The chemical problem posed by the bacterial transcriptional regulator BolA is one of matching a mixed surface. The site runs from a helical stretch, where charged side chains stand among methionine, histidine and tyrosine, through a proline-containing loop to a strand. A binder has to cover the nonpolar parts while compensating the polar groups for the water they lose. The binder here is a nanobody.

Target sequence: MMNDVQAELEARLIAALSPTELSVMDESHLHAGHVGARGGARHFAVRIVSLKFNGLTRMAQHRLVYAAMADLMPHPIHALRIESIATLV

Starting nanobody: QLQLVESGGGLVQPGGSLRLSCEASGFSDDFNGEYWYRQAPGKQRELVAFIFDDGSTKYADSVKGRFTISRDNAKNTVYLQMNSLRPEDTAIYYCAKLYLENDELSPYWGKGTPVTVSS

Here is the predicted structure of the unmutated complex.
Amino acid sequence: MMNDVQAELEARLIAALSPTELSVMDESHLHAGHVGARGGARHFAVRIVSLKFNGLTRMAQHRLVYAAMADLMPHPIHALRIESIATLV
Amino acid sequence: QLQLVESGGGLVQPGGSLRLSCEASGFSDDFNGEYWYRQAPGKQRELVAFIFDDGSTKYADSVKGRFTISRDNAKNTVYLQMNSLRPEDTAIYYCAKLYLENDELSPYWGKGTPVTVSS
């Protein structure tokens, strides 16, 4: 129950991007005093390795991550730090 | 400098229509995902509608079939056409646009435009 938002984010990224590596970290405690933390909004860091990133610019890779979870922003997820990594062949 | 300016809010009767506008300036063309959110007094902000750079859209279940989001890229403006308005649509409506800085994707918010639906 405590990480329902995190679990939903993970499931969406798995379904959309078939990652070979995925790390989702709740960083909300690092932003507790910021305006974005008002109302219990969550901050996440995502590290994701996927073949679907191959041949894409970093911006296009971030766009793919965003597309999988856009309706979760900005609420309940206020901010998303993204490290996207293409899989070498 | 980054700027989002909402307009088109006001007082309207139930069943009426309003068209909200959000004009963006100073943003990079790298992200075109834009949102409309609303916040009623004492409630959390909730997603109303989203439009992505490929034209795909998403709507909250409570507004599907009544609200339409659209974008005019030449004017850097996103619209929300709100039809068949109900008292529960009363809120401050915010547009938001994604902004990437230091690998962090987060929304930049407008100041909001109030909408009141009341007889």

Nothing has been assayed: all structures and effects on binding are a model's predictions. Residues are numbered sequentially along each chain, without an antibody numbering scheme.

At the start, the nanobody's CDR1 and CDR2 loops face the helical stretch, framework residues cover target Pro74, and CDR3 lies along the strand, hydrogen-bonding to the backbone of target Leu80 and Ile82. Each step mutates the running best and is judged against it.

## Step 1: F52I

Binder Phe52, in CDR2, rests against target Arg63. With F52I the design ranks higher and becomes the running best. Ile52 has no steady partner in this model, but its surroundings adjust: binder Tyr37, Leu47 and Leu98 reach target Tyr66, Ala70 and Arg63, respectively. Binder Lys58 loses both a salt bridge to target Asp71 and a like-charge approach to target Arg12, and binder Asp103 loses its backbone bond to target Ile82. The benefit may be indirect, with a smaller side chain letting the surfaces settle differently.

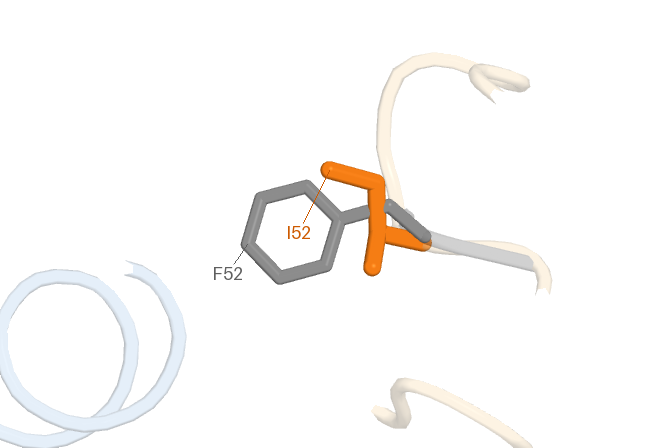
F52I, with the old binder laid onto the new pose, the old side chain gray and the new one orange; target residues, blue in close-ups, are too distant to be drawn here. Here and below, any dashes link polar atoms that lie close in one sampled model; the text counts only contacts that most of the models share.

## Step 2: L100N

In CDR3, binder Leu100 touches Met59 of the target helix. L100N is predicted to be deleterious, and leucine stays. Asn100 still reaches the methionine, while binder Asp103 loses contact with target Arg81. A short, polar amide is probably a poor partner for methionine, since it gives up water without finding a hydrogen bond on the target.

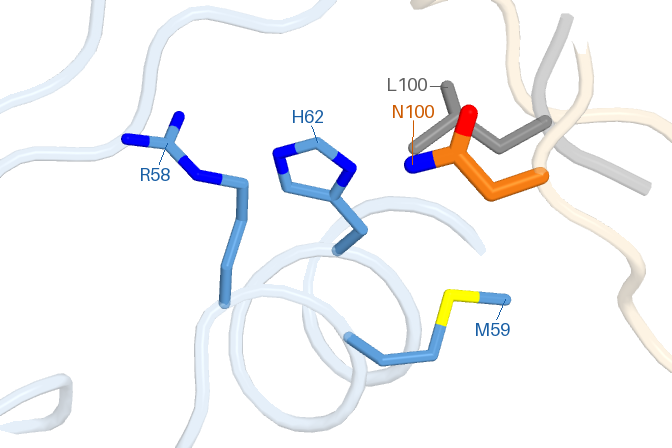
L100N with target Arg58, Met59 and His62.

## Step 3: L105F

Binder Leu105, also in CDR3, lies against target His62 and shares a backbone hydrogen bond with target Leu80. The L105F variant ranks far lower and is discarded. It cannot be placed reliably on the target, so its contacts are unknown. One possibility is that the rigid ring is too bulky for the space between helix and strand.

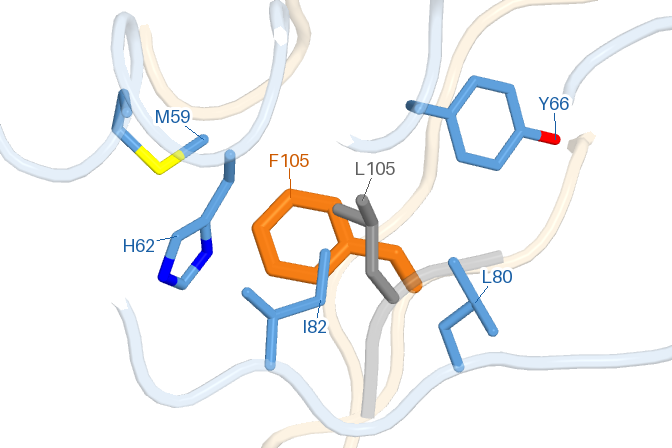
L105F with target Met59, His62, Tyr66, Leu80 and Ile82.

## Step 4: L100Y

L100Y puts a phenol in place of the binder leucine that touches target Met59. The result is superior by the score, and the mutation joins F52I in the running best. Tyr100 keeps the methionine contact, extends to target His62 and hydrogen-bonds to it; binder Glu104 also gains contact with target Leu80. Tyrosine seems to suit both helix residues, offering a ring to the methionine and a hydroxyl to the histidine.

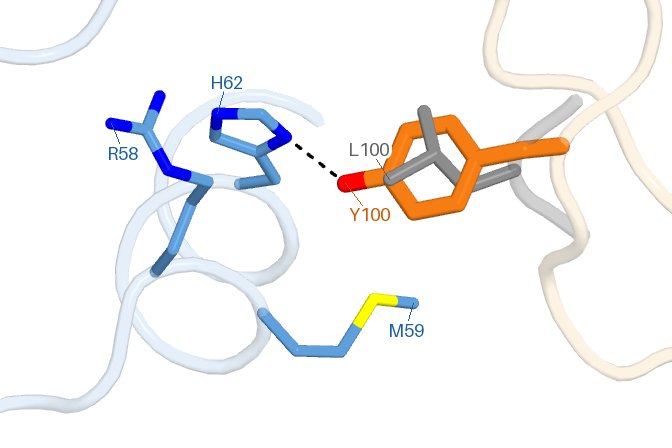
L100Y with target Arg58, Met59 and His62.

## Step 5: F31Q

Binder Phe31, in CDR1, also leans on target Met59. F31Q is predicted to be neutral and is not carried forward. Gln31 gives up that contact and only grazes target Arg63. The ring apparently contributes little in this pose, perhaps because binder Tyr100 covers the methionine too.

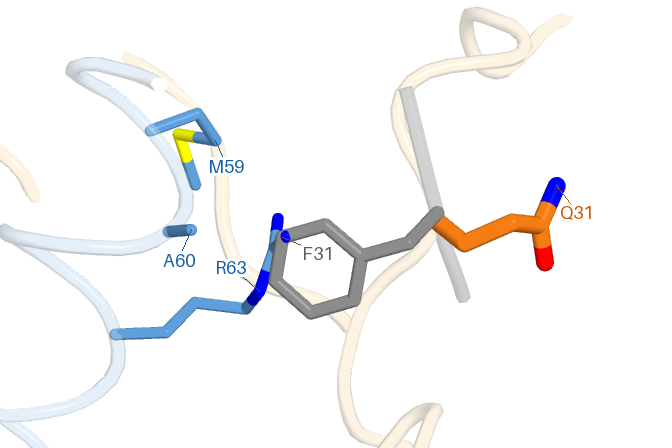
F31Q with target Met59, Ala60 and Arg63.

## Step 6: L105F alongside Tyr100

L105F is now made in the Tyr100 background, where the steady contact of binder Leu105 is its backbone bond to target Leu80. The variant is far inferior by the score and is dropped. Phe105 keeps that bond and reaches target Tyr66 and Ile82. However, binder Tyr37 loses its hydrogen bond to target Tyr66, and binder Leu98 and Glu104 part from target Arg63 and Leu80, respectively. The ring seems to make room for itself at its neighbours' expense.

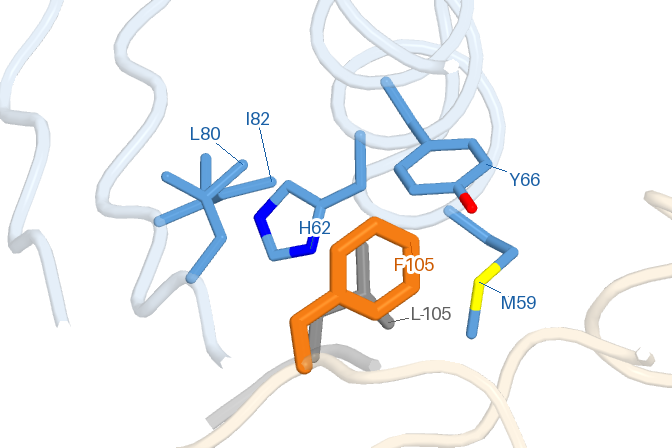
L105F among target Met59, His62, Tyr66, Leu80 and Ile82.

## Step 7: D29K

D29K reverses the charge of binder Asp29, a CDR1 residue with no lasting contact on BolA. The design ranks about the same, and the running best is unchanged. Lys29 finds no partner either, although binder Tyr37 gains contact with target Pro74. The position probably faces solvent, where either charge is tolerated.

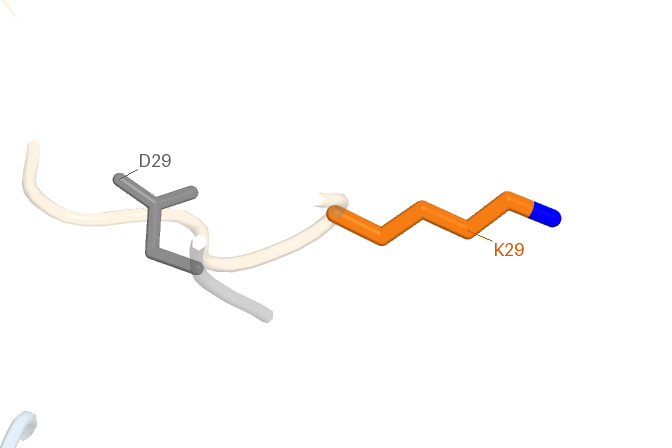
D29K, with the old binder laid onto the new pose and no target residue near enough to draw.

## Step 8: D53T

Binder Asp53, in CDR2, forms a salt bridge with target Arg63. After D53T the design ranks lower, so aspartate is retained. Thr53 does not engage the target, and binder Leu98 also loses the arginine. New contacts from binder Tyr37 to target Pro74 and from binder Leu105 to target Tyr66 do not make up the difference. The likely cost is removing the arginine's countercharge.

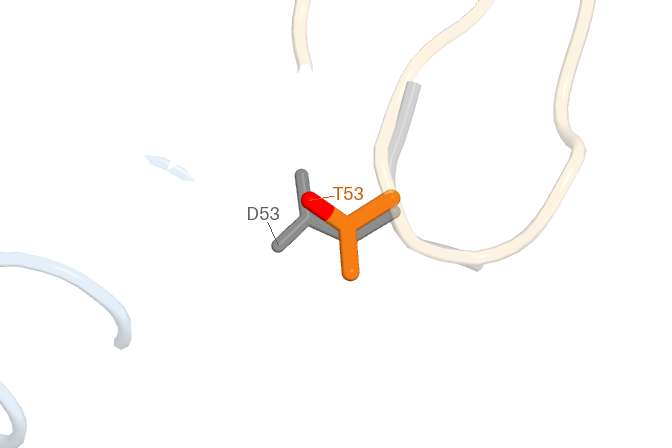
D53T, with the old binder laid onto the new pose; no target residue lies within drawing range.

## Step 9: E104V

In CDR3, binder Glu104 hydrogen-bonds to target His43 and lies across Ala79 and Leu80 of the target strand. E104V is predicted to be strongly deleterious and is rejected. Val104 keeps only the alanine contact. Binder Ser106 and Pro107 lose target Ala79 and Met73, respectively, though binder Tyr100 gains target Arg58. Valine cannot hydrogen-bond through its side chain, and losing that link may loosen the adjoining loop.

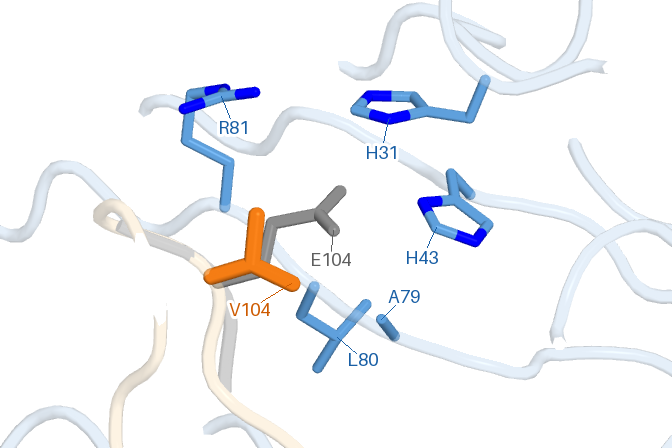
E104V with target His31, His43, Ala79, Leu80 and Arg81.

## Step 10: Y100F

Binder Tyr100 covers target Met59 and His62 and hydrogen-bonds to the latter; Y100F removes only its hydroxyl. The variant ranks far lower, and tyrosine stays. Phe100 touches the same residues without the hydrogen bond. Binder Glu104 loses target Leu80, while binder Asp30 and Leu105 gain some packing. Because the chemical change is so small, it points to the hydroxyl, more than ring size, as the source of tyrosine's advantage.

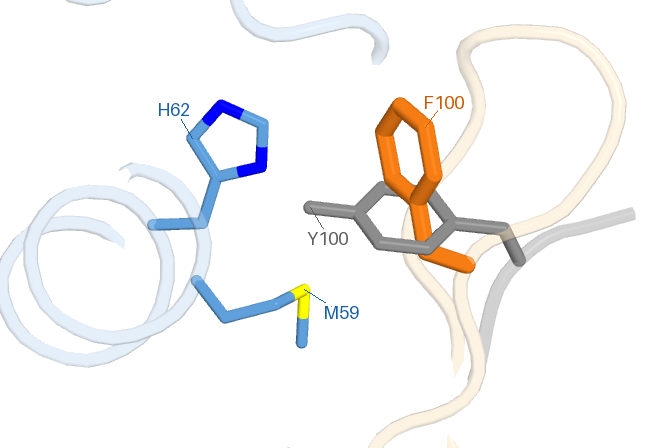
Y100F with target Met59 and His62.

## Step 11: D103W

In the running best, binder Asp103 of CDR3 only brushes target Leu80 and Arg81. D103W proves inferior by the score and is set aside. Trp103 makes the same marginal contacts, so these do not explain the result. Possibly an exposed indole is less suitable than a carboxylate near the target's arginines.

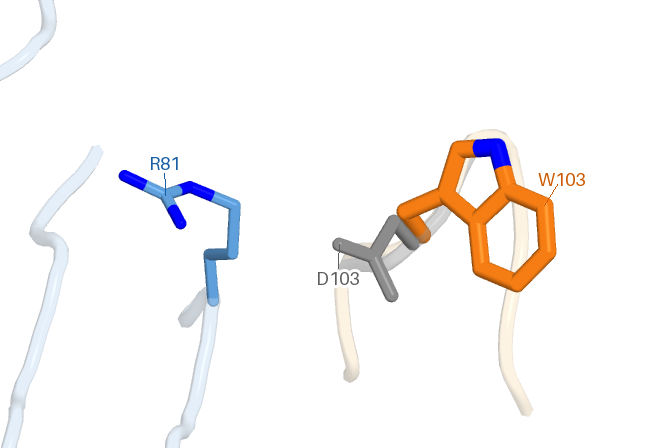
D103W with target Arg81.

## Step 12: E104H

E104H replaces the binder glutamate that bonds to target His43 and touches target Ala79 and Leu80. The design ranks lower and is not kept. His104 lies against target Ala79 and Arg81 but makes no bond to His43, and binder Pro107 loses target Met73. Histidine and valine both forfeit the same hydrogen bond, which suggests that glutamate's reach and accepting carboxylate matter here.

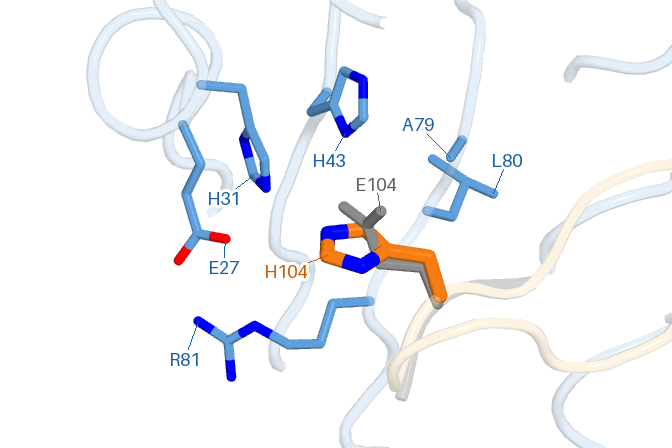
E104H with target Glu27, His31, His43, Ala79, Leu80 and Arg81.

## Step 13: L105S

L105S puts a small polar side chain on the binder residue whose backbone pairs with target Leu80. The prediction is deleterious, and Leu105 remains. Ser105 lacks the backbone pairing and instead hydrogen-bonds to target His62, while binder Tyr100 loses its own bond to that histidine. Binder Tyr35 and Tyr37 trade target Tyr66 for Ala70 and Met73, respectively. Serine may compete for the histidine; taken with phenylalanine, it suggests that the position suits a medium-sized aliphatic group.

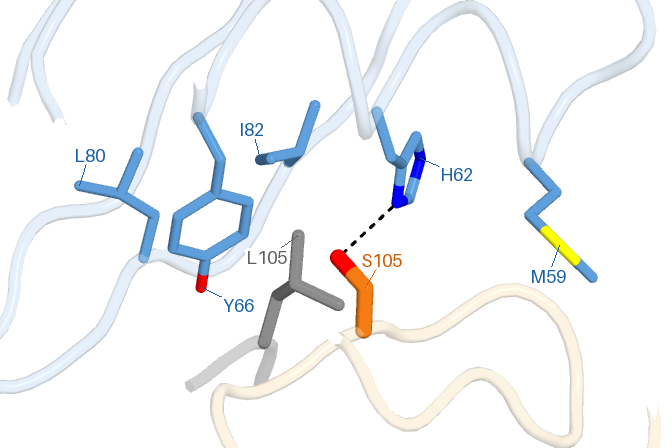
L105S with target Met59, His62, Tyr66, Leu80 and Ile82.

## Step 14: S106T/P107S

Late in CDR3, binder Ser106 touches target Ala79, and binder Pro107 sits against target Tyr66 and Met73. The double mutation S106T/P107S ranks far higher, and both changes enter the running best.

The pose shifts. Thr106 now rests on target His78, while Ser107 touches target Pro74 and hydrogen-bonds to both the backbone and the side chain of His78. Binder Tyr35 takes over from Tyr37 the hydrogen bonds to target Tyr66 and the Ala70 backbone. Binder Phe31 reaches target Tyr66, and binder Gln44 leaves target His75.

Unlike proline, serine has a backbone NH and a hydroxyl, which plausibly let CDR3 extend its pairing along the target. Neither mutation is tested alone, however, so the credit belongs to the pair.

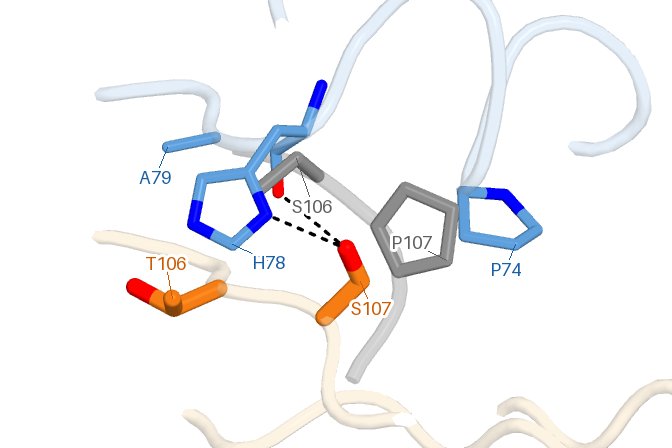
S106T/P107S with target Pro74, His78 and Ala79, the old binder laid onto the new pose.

## Step 15: D103Q/T106P

In the shifted pose, binder Asp103 forms a salt bridge with target Arg58, touches target His62 and pairs with the backbone of target Ile82. Binder Thr106 contacts target His78. D103Q/T106P is far inferior by the score and is discarded. The model yields no trustworthy arrangement of the complex. Proline may distort the paired stretch of CDR3, but its effect cannot be separated from that of the glutamine.

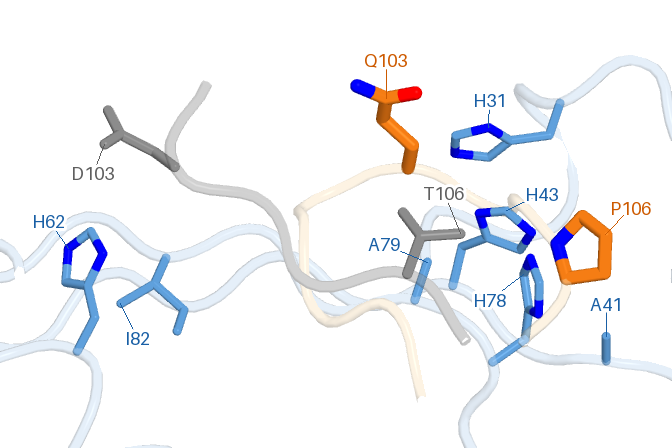
D103Q/T106P laid onto the earlier design's pose, with target residues including His62, His78, Ala79 and Ile82.

## Step 16: D103N

D103N keeps the shape of binder Asp103 but removes the charge that pairs with target Arg58. The mutation is predicted to be neutral, and the running best retains aspartate. Asn103 loses the salt bridge yet preserves the contact with target His62 and the backbone bond to target Ile82. Compact shape and backbone pairing therefore seem to matter more here than charge.

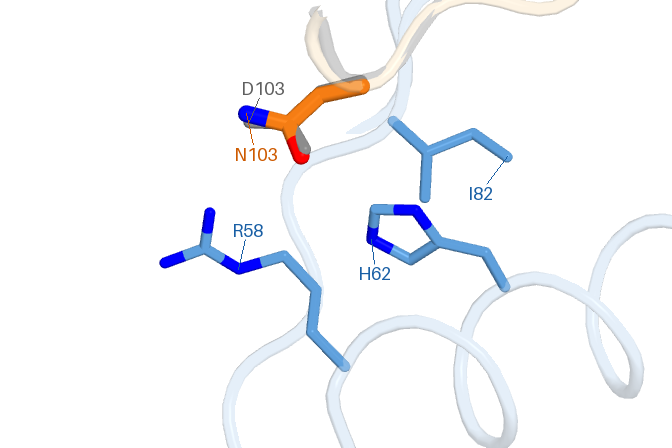
D103N with target Arg58, His62 and Ile82.

## Step 17: I52K

Binder Ile52 now lies against Tyr66 and Ala67 of the target helix. With I52K the design ranks lower, so isoleucine is kept. Lys52 loses both contacts and merely skims target Ala70. A flexible, charged side chain is probably a poor cover for this largely nonpolar patch.

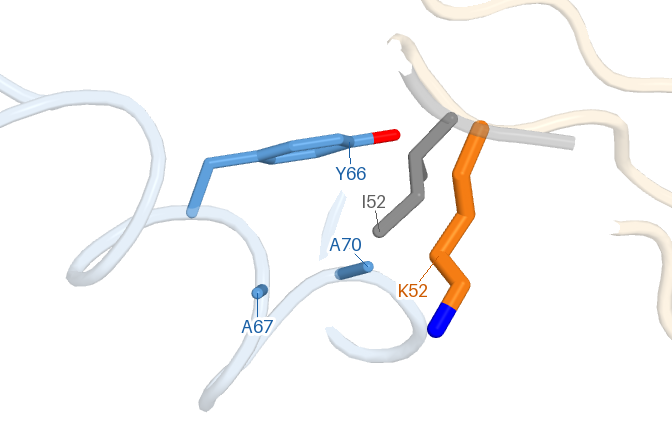
I52K with target Tyr66, Ala67 and Ala70.

## The resulting design

The best design overall carries F52I/L100Y/S106T/P107S. It ranks far higher than the starting nanobody, and its interface is predicted with confidence.

Final nanobody: QLQLVESGGGLVQPGGSLRLSCEASGFSDDFNGEYWYRQAPGKQRELVAFIIDDGSTKYADSVKGRFTISRDNAKNTVYLQMNSLRPEDTAIYYCAKLYYENDELTSYWGKGTPVTVSS

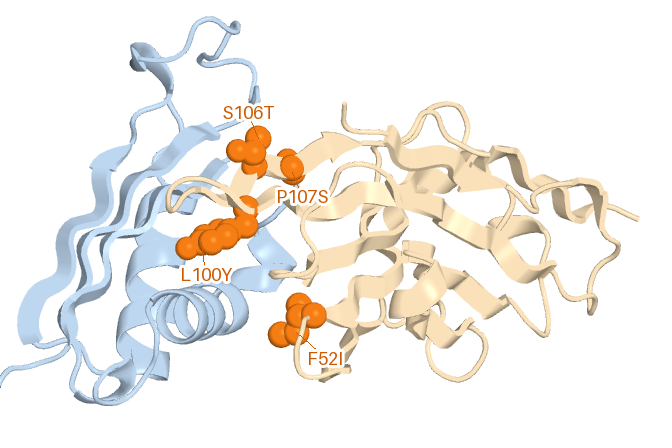
The whole final complex, with the target pale blue, the binder pale orange and the side chains that differ from the start as orange spheres.

## What BolA asks of a binder

The predictions favor a CDR3 that pairs with the target backbone, joining binder residues 103, 105 and 107 to target Ile82, Leu80 and His78. Along this stretch of the binder, they favor a compact aspartate or asparagine at 103, glutamate at 104, leucine at 105, and Thr106 together with Ser107. The preference for glutamate comes from the earlier pose; in the final model it lies against target Arg81 without the His43 bond.

Against the helix, they favor tyrosine at binder position 100, with its hydroxyl on target His62; aspartate at 53, opposite target Arg63; and an aliphatic isoleucine at 52, over target Tyr66 and Ala67. Binder Tyr35, Tyr37 and Trp109 surround target Pro74, though none is varied. Binder positions 29 and 31 tolerate the substitution tried at each.

The changes to the binder that the predictions disfavor are phenylalanine or serine at 105, phenylalanine or asparagine at 100, tryptophan at 103, lysine at 52, loss of the carboxylate at 53 or 104, and the combination D103Q/T106P. Added bulk alone is not rewarded: predicted binding is best when side chains fit the available space and polar groups, the backbone's included, find partners.